The surface that this nanobody covered lay on a general stress protein 17M-like domain-containing protein from Kurthia. It combined helical segments, exposing leucine, methionine and small polar side chains, with neighbouring loops and strands.

Target sequence: MMNYFVVENAVRLKNQVDLLLKEGFERDQIYVFSRYEDRADDIAKALHISQVGVAEQGVMNSVKNLFTSRESELRTQLMSLGVTDEQANALDVHLDAGKLVVVATK

Starting nanobody: QVQLQESGGGLVQPGGSLRLSCAASGSISGPNMRGWYRQAPGKQREPVAISINENYAKYAEPVKGRFTISRDNAQNKVYLQMNSLKPEDTAVYYCWLFLISRREESWGQGTQVTVSS

Computed backbone of the complex, before any changes:
């Protein structure tokens, strides 16, 4: 199943990841999102968790031709993991505010 | 491994319509994207329509408003409704599936669509 969480910072994100691991999620089933790609990259590397398209860079790059912005890319990535239109709209507000989003899905 | 089989291609006059169908065999579980790519002679294969999930799809600019992708999860099928077809839509169309958690990509064999007077 898919779960998503909004967290204020990387410390809270690490705590959430630890909880998800205890619930039986694997690290490659936990995805991090930030408005800033470099920030999301740094966190994913530090915690050994995933981003949509990191391992599938070529596949997501061919889909990227359909995007016009980072906002559209983030929305597409979130929705690919099962986030609904309404949820993506709400999460976008948090991402714009500088918060982090974690999605866990099996 | 999921196997994909396209149907519905053919010859059609400009302004006509076709509906492509893609049947998937095998187990599909977890988050997945499905879609259609096309390849015209002398060009690179390009995405046409990608169903990101059941309720959200993205389209290449030249086909927006003319093409619609849809899923039938119960029958494990994906469709591409192609309206107002133009000669420049002539290409081999490939069904595509990406299993996000498994990082597995699958392609159909392709079906020819020819739009000609």
């Amino acid at each position: 199943m898919m779960n998503y969480f909004v967290v204020e910072n990387a410390v809270r994100l690490k705590n959430q990841v630890d909880l998800l691991l205890k619930e039986g999620f694997e690290r490659d089933q936990i995805y991090v999102f930030s408005r800033y790609e470099d920030r999301a990259d740094d966190i994913a590397k530090a915690l050994h968790i995933s981003q949509v398209g990191v391992a599938e860079q070529g596949v997501m790059n061919s889909v990227k031709n359909l995007f016009t912005s980072r906002e559209s890319e983030l929305r597409t990535q979130l929705m690919s993991l099962g986030v609904t239109d309404e949820q993506a709209n709400a999460l976008d507000v948090h991402l714009d505010a500088g918060k982090l989003v974690v999605v866990a899905t099996k | 491994q999921v196997q994909l089989q396209e149907s519905g291609g053919g010859l059609v006059q400009p302004g006509g319509s076709l509906r492509l169908s893609c049947a998937a065999s095998g187990s599909i579980s977890g988050p997945n994207m499905r879609g259609w790519y096309r390849q015209a002679p002398g060009k690179q294969r390009e995405p046409v329509a990608i169903s990101i999930n059941e309720n959200y799809a993205k389209y290449a600019e030249p086909v927006k408003g003319r093409f619609t992708i849809s899923r039938d999860n119960a029958q494990n099928k994906v469709y591409l409704q192609m309206n107002s077809l133009k000669p420049e839509d002539t290409a081999v169309y490939y069904c595509w599936l990406f299993l996000i958690s498994r990082r597995e990509e699958s392609w159909g064999q392709g079906t020819q669509v020819t739009v000609s007077s």

All structures and effects on binding were computed, not measured. Residues are numbered sequentially along each chain, not by an antibody scheme. Each candidate was compared with the parent sequence, the best design at that point, and its substitutions were carried forward only where stated.

## Candidate 1: P31Y and R103I

Binder P31 in CDR1 rested on target L81, while R103 in CDR3 hydrogen-bonded to target S50 and formed a salt bridge with E56. Carrying P31Y and R103I, the binder was predicted to attach less firmly. It could not be placed reliably, so crowding by tyrosine and loss of the charge pair were only possible explanations.

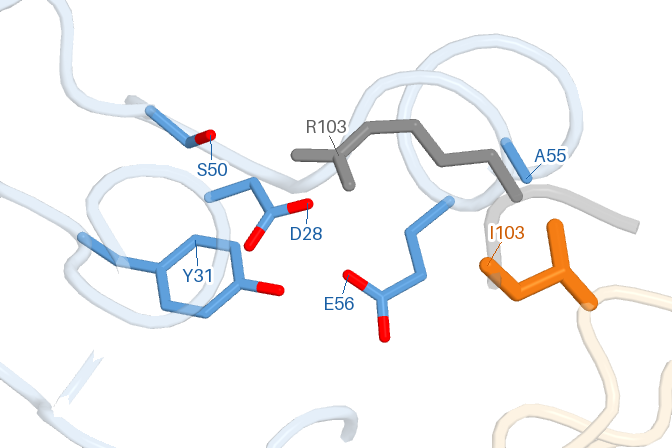
R103I, with the old side chain in gray, the new one in orange, and target residues including S50 and E56 in blue. Dashes in these pictures mark polar contacts in a single prediction; the text follows the consensus of the predictions, so the two can differ.

## Candidate 2: P31V and Y56R

P31V replaced the proline against target L81, and Y56R replaced a CDR2 ring lying on target M79. For predicted binding, the pair was detrimental. No dependable complex emerged. Valine may have loosened CDR1, or charged arginine may have suited methionine poorly.

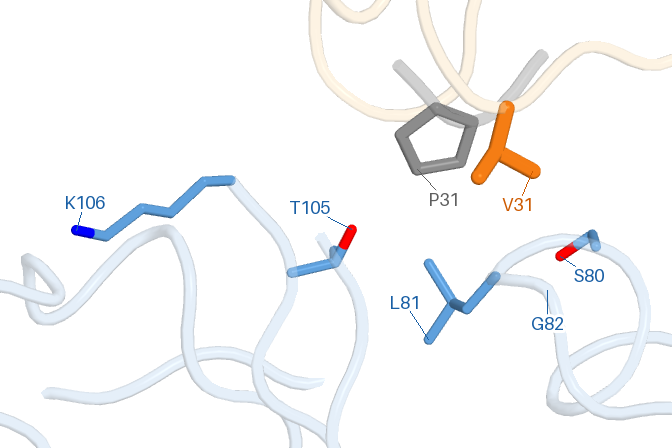
P31V beside target S80, L81 and G82.

## Candidate 3: Y56R and F98A

Y56R and F98A removed two aromatic rings, one on target M79 and the other, in CDR3, on target V59. Against the parent sequence, this candidate bound more weakly in the model. Its position was uncertain, but the loss of nonpolar surface was a plausible cause.

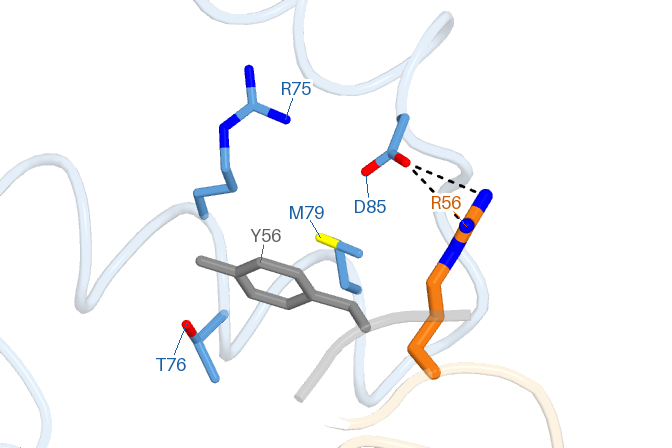
Y56R near target R75, T76, M79 and D85.

## Candidate 4: W96T

W96T shrank a CDR3 tryptophan that touched target V59 and V63. Given this substitution, predicted binding stayed about level, and the parent sequence was retained. Threonine still reached V59. Binder I50 picked up target V63 and binder S101 hydrogen-bonded to target Y31, while binder R103 lost its bond to target S50. These gains and losses may have cancelled.

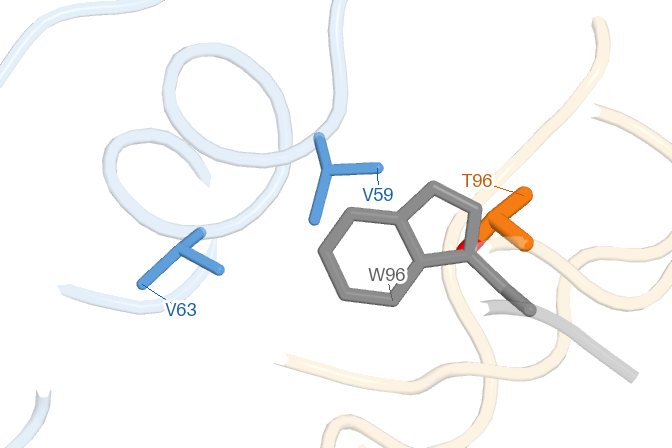
W96T with target V59 and V63.

## Candidate 5: G30L and Y56S

G30L enlarged a CDR1 glycine that grazed target K106, and Y56S took the ring off target M79. With both, the binder was expected to hold less firmly. The contacts could not be resolved. Serine offers methionine little surface and leucine restricts the backbone more than glycine, so either could have been responsible.

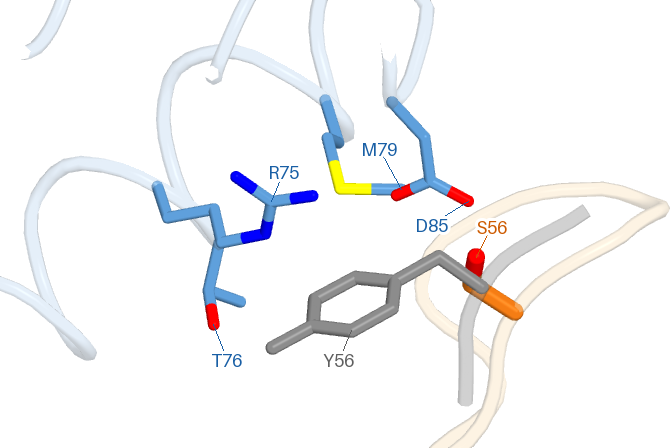
Y56S near target T76 and M79.

## Candidate 6: M33R and F98Y

Binder M33 in CDR1 lay against target M60 and S80, and binder F98 against target V59. As far as modelled binding went, M33R with F98Y was detrimental. No trustworthy arrangement was found. Both substitutions added polarity at largely nonpolar contacts, where shedding water may have been costly.

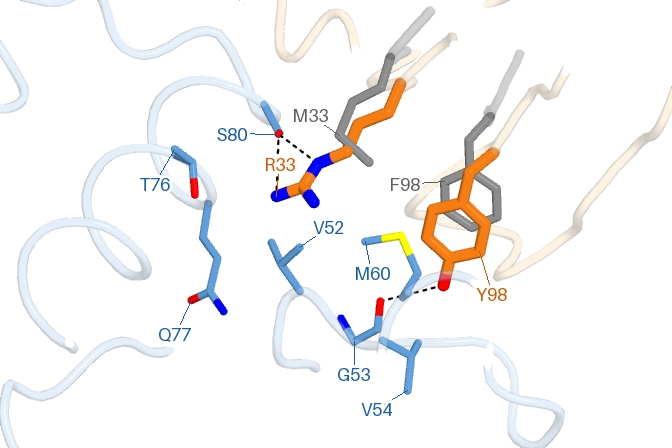
M33R and F98Y with target residues including V54, M60 and S80.

## Candidate 7: Y56K and I100T

Y56K altered the contact with target M79, and I100T altered a CDR3 residue resting on target S80. The candidate was computed to bind more weakly than the parent sequence. Its placement was unclear, though again hydrophobic side chains had given way to more polar ones.

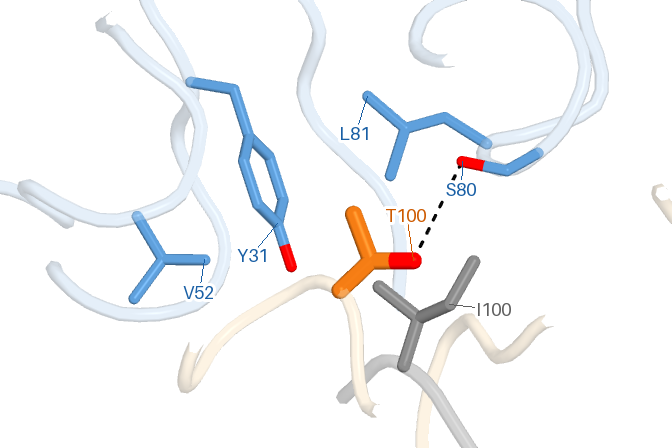
I100T among target Y31, V52, S80 and L81.

## Candidate 8: P31V and F98I

P31V and F98I put branched aliphatic side chains where proline had met target L81 and phenylalanine had met target V59. Predicted binding dropped, with no reliable structure to inspect. Staying hydrophobic was apparently not enough, and shape or backbone preference may have mattered at one or both sites.

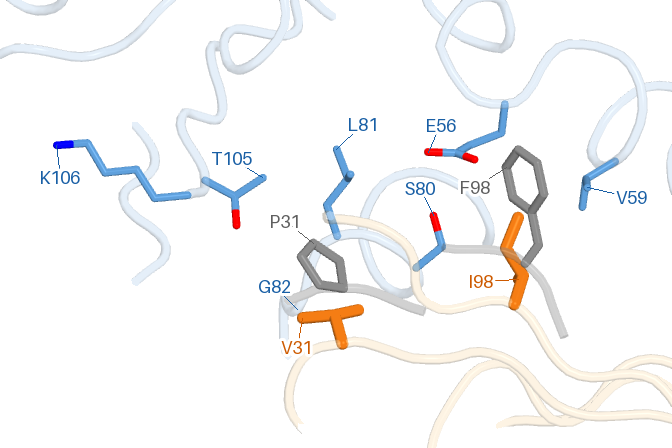
P31V and F98I with target residues including V59 and L81.

## Candidate 9: N55Y and K58R

In CDR2, N55 had no lasting target contact, whereas K58 lay along target L66 and F67 and hydrogen-bonded to S72. Carrying N55Y and K58R, the binder was predicted to attach less firmly. Both substitutions added bulk, but the complex was too uncertain to explain the result.

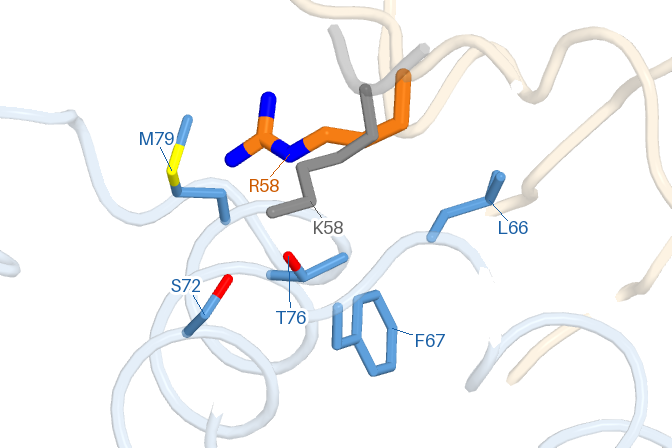
K58R near target L66, F67 and S72.

## Candidate 10: I52V and S101H

Binder I52 in CDR2 sat on target T76, M79 and S80, while S101 in CDR3 only brushed target Y31 and T105. For predicted binding, I52V with S101H was highly beneficial, and this became the parent sequence.

Valine kept the same helical contacts. Histidine packed against target Q29, Y31 and T105, hydrogen-bonding to Y31 and to the backbone of D28 and T105, although binder R103 lost its bond to target S50. The imidazole ring, which reaches farther than serine and can both donate and accept hydrogen bonds, probably anchored CDR3 against the strands. Neither substitution was tested alone, however.

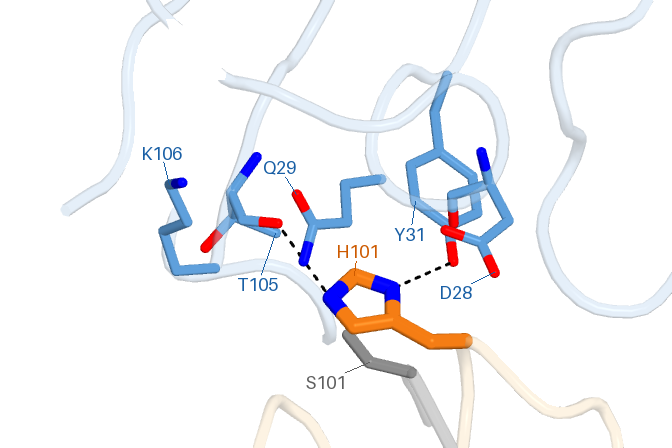
S101H with target D28, Q29, Y31 and T105.

## Candidate 11: K58I and F98L

Binder K58 still lay on target L66 and F67, but binder F98 now had no steady partner. The K58I and F98L candidate bound more tightly in the model and became the parent sequence. Isoleucine kept both contacts, and leucine just grazed target V59. An uncharged side chain may have suited the L66 and F67 patch, but the contacts changed too little to assign credit.

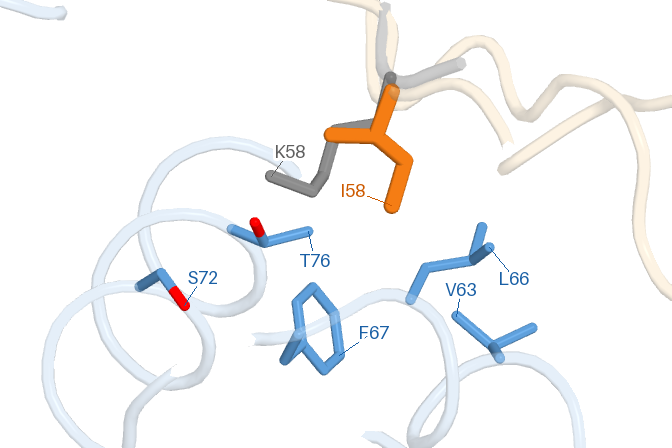
K58I beside target V63, L66 and F67.

## Candidate 12: R103H

By this point binder R103 only skimmed target S50, Q51 and A55. Given R103H, predicted binding rose, and the substitution was carried forward. Histidine hydrogen-bonded to the backbone of target V54. Binder E105 and framework W107 gained contact with target M60 and S62 respectively, while binder I58 left target L66 and F67, and binder W96 left target V63. The compact ring likely let CDR3 settle against the target loop.

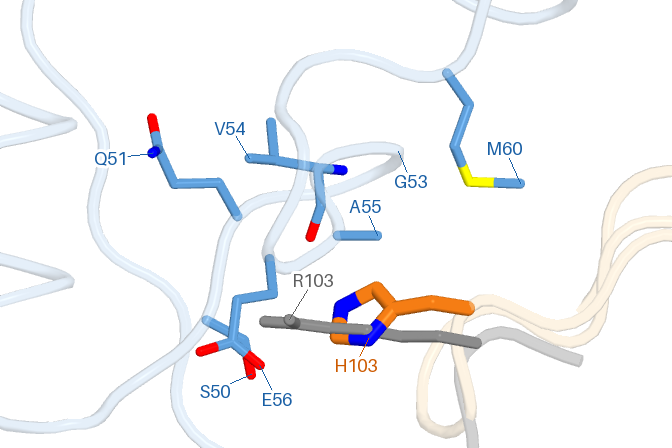
R103H near target S50, Q51, V54 and A55.

## Candidate 13: Y56F and E105Y

Binder Y56 rested on target M79, and E105 in CDR3 touched target M60 and hydrogen-bonded to S62. With Y56F and E105Y, the binder was expected to attach less firmly. Both new rings kept the packing, but the hydrogen bond disappeared. In the binder's framework, Y37 lost target S62 and P47 moved from target N65 to S62. New packing by binder I50 and I58 apparently did not make up for the lost polar contacts.

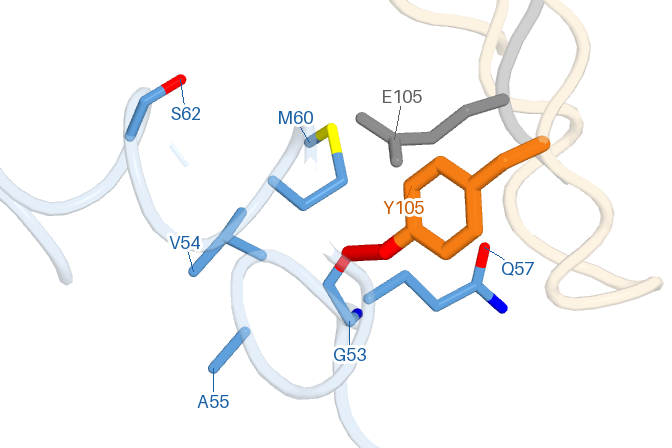
E105Y with target Q57, M60 and S62.

## Candidate 14: E105D

E105D kept the charge but shortened the side chain that reached target M60 and S62. As far as computed binding went, it was detrimental. Aspartate merely brushed target Q57 and V59, and binder Y37 again lost target S62, although binder I58 regained target L66 and F67. Together with the tyrosine result, this suggested that glutamate's particular reach and shape supported the bonds to S62.

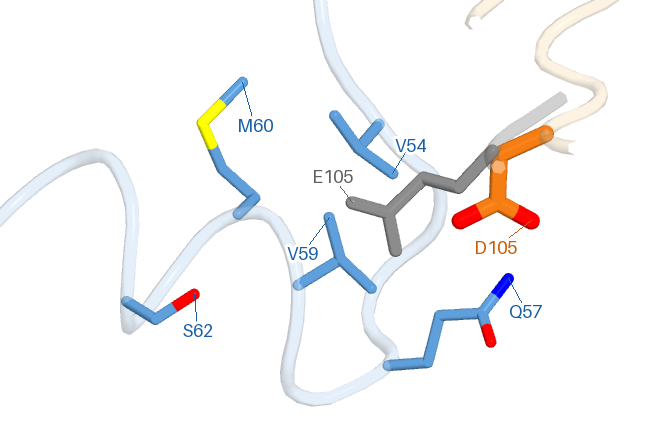
E105D near target Q57, V59, M60 and S62.

## Candidate 15: I100P and H101K

Binder I100 touched target Y31, V52 and S80 and bonded to Y31 through its backbone, while binder H101 engaged target D28, Q29, Y31 and T105. Given I100P and H101K, predicted binding dropped sharply, leaving no credible placement. Proline lacks a backbone NH and lysine cannot copy a ring's bonding geometry, so either may have undone this anchor.

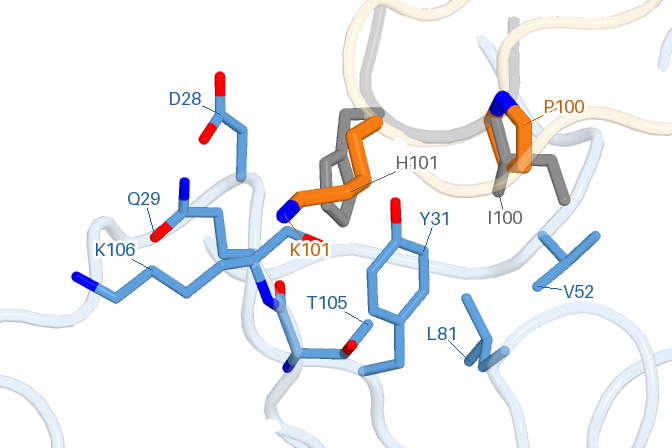
I100P and H101K laid onto the parent's pose, with target D28, Q29, Y31, V52 and T105.

## Candidate 16: P31A and Y56H

P31A and Y56H changed the residues lying on target L81 and M79 respectively. Carrying them, the binder was predicted to attach far less firmly. Alanine scarcely reached target S80 and L81, histidine kept M79, and binder H101 lost its backbone bond to target Y31. A looser CDR1 may have unsettled CDR3, but these modest changes did not fully explain so large a loss.

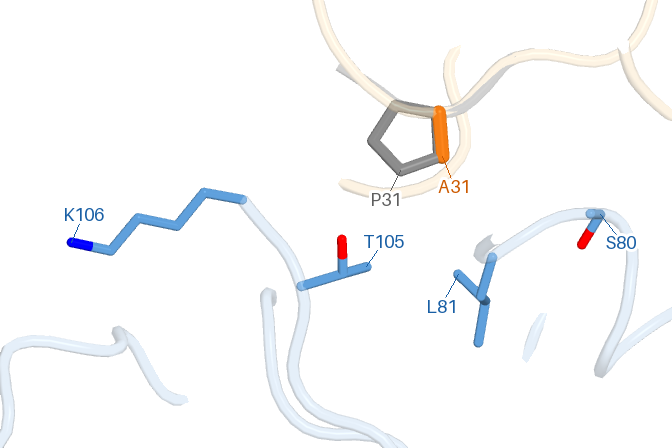
P31A beside target S80 and L81.

## Candidate 17: W96Y and H103N

Binder W96 now touched target S62, and binder H103 bonded to the backbone of target V54. For modelled binding, W96Y with H103N was strongly detrimental. Tyrosine met target V59 instead, and asparagine only grazed G53 and A55. The nanobody shifted, with its I58 regaining target L66 and F67 while its P47, I50 and L98 lost target N65, L66 and M60 respectively. The missing backbone bond, the smaller ring at position 96, or both may have let it slip.

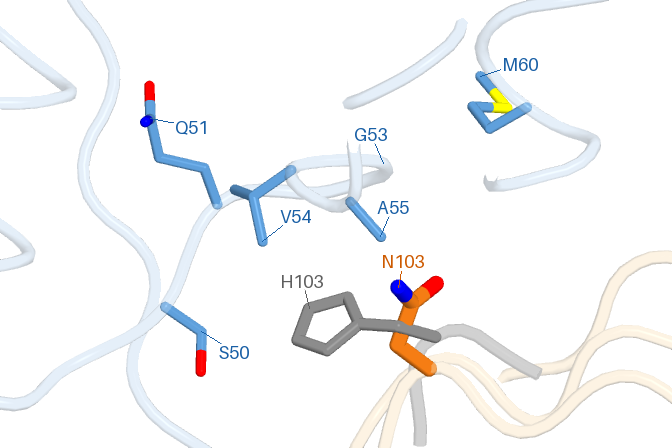
H103N near target G53, V54 and A55.

## Candidate 18: N53F

Binder N53 in CDR2 hydrogen-bonded to the backbone of target M79. Compared with the parent sequence, the N53F candidate was predicted to bind more weakly. Phenylalanine lay against target G82 but could not form that bond, and the packing was probably a poor exchange.

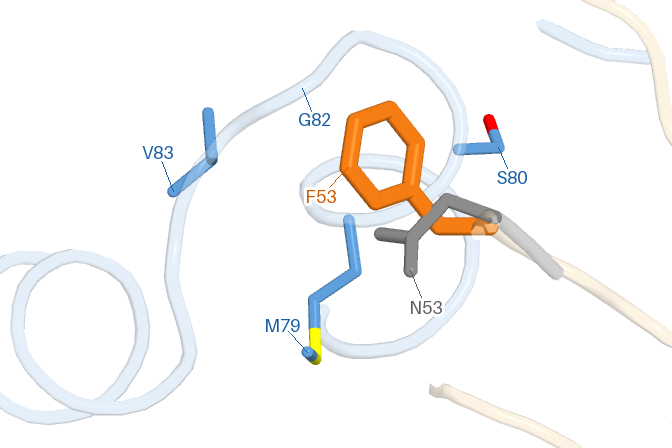
N53F with target M79, S80, G82 and V83.

## The best design

Candidate 12 was the best overall, carrying I52V, K58I, F98L, S101H and R103H. It was predicted to bind far better than the starting nanobody, and its interface was modelled with confidence.

Final sequence: QVQLQESGGGLVQPGGSLRLSCAASGSISGPNMRGWYRQAPGKQREPVAISVNENYAIYAEPVKGRFTISRDNAQNKVYLQMNSLKPEDTAVYYCWLLLIHRHEESWGQGTQVTVSS

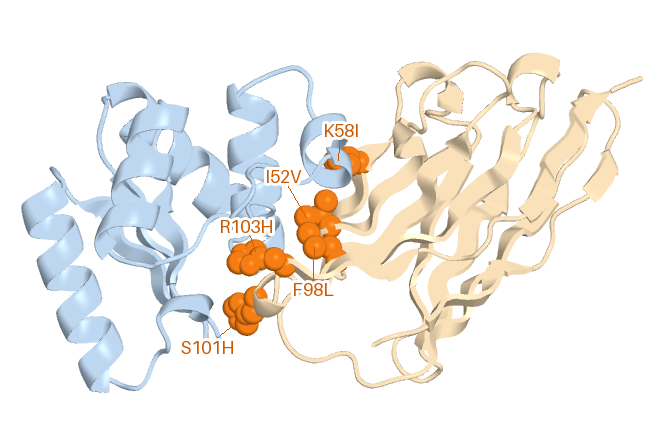
The final complex, with the target in pale blue, the binder in pale orange, and side chains that differ from the start as orange spheres.

## What the predictions favored

The predictions favored a CDR3 with well-placed hydrogen bonds: histidine at 101 for target D28, Y31 and T105, histidine at 103 for the backbone of target V54, and glutamate at 105 for target S62, which framework Y37 also held. In CDR2, asparagine at 53 suited the backbone of target M79.

Around these bonds they favored nonpolar packing, with binder P31 on target L81, binder V52 and Y56 on target M79, binder L98 on target M60, and binder M33 and I100 on target S80. Evidence for these positions came from paired substitutions, so each individual preference was less certain.

The changes to avoid were shortening binder E105, putting a hydrophobic ring at 53, and replacing I100 and H101 together with proline and lysine. Every candidate that altered binder P31 or Y56 also had weaker predicted binding, so both are best left in place.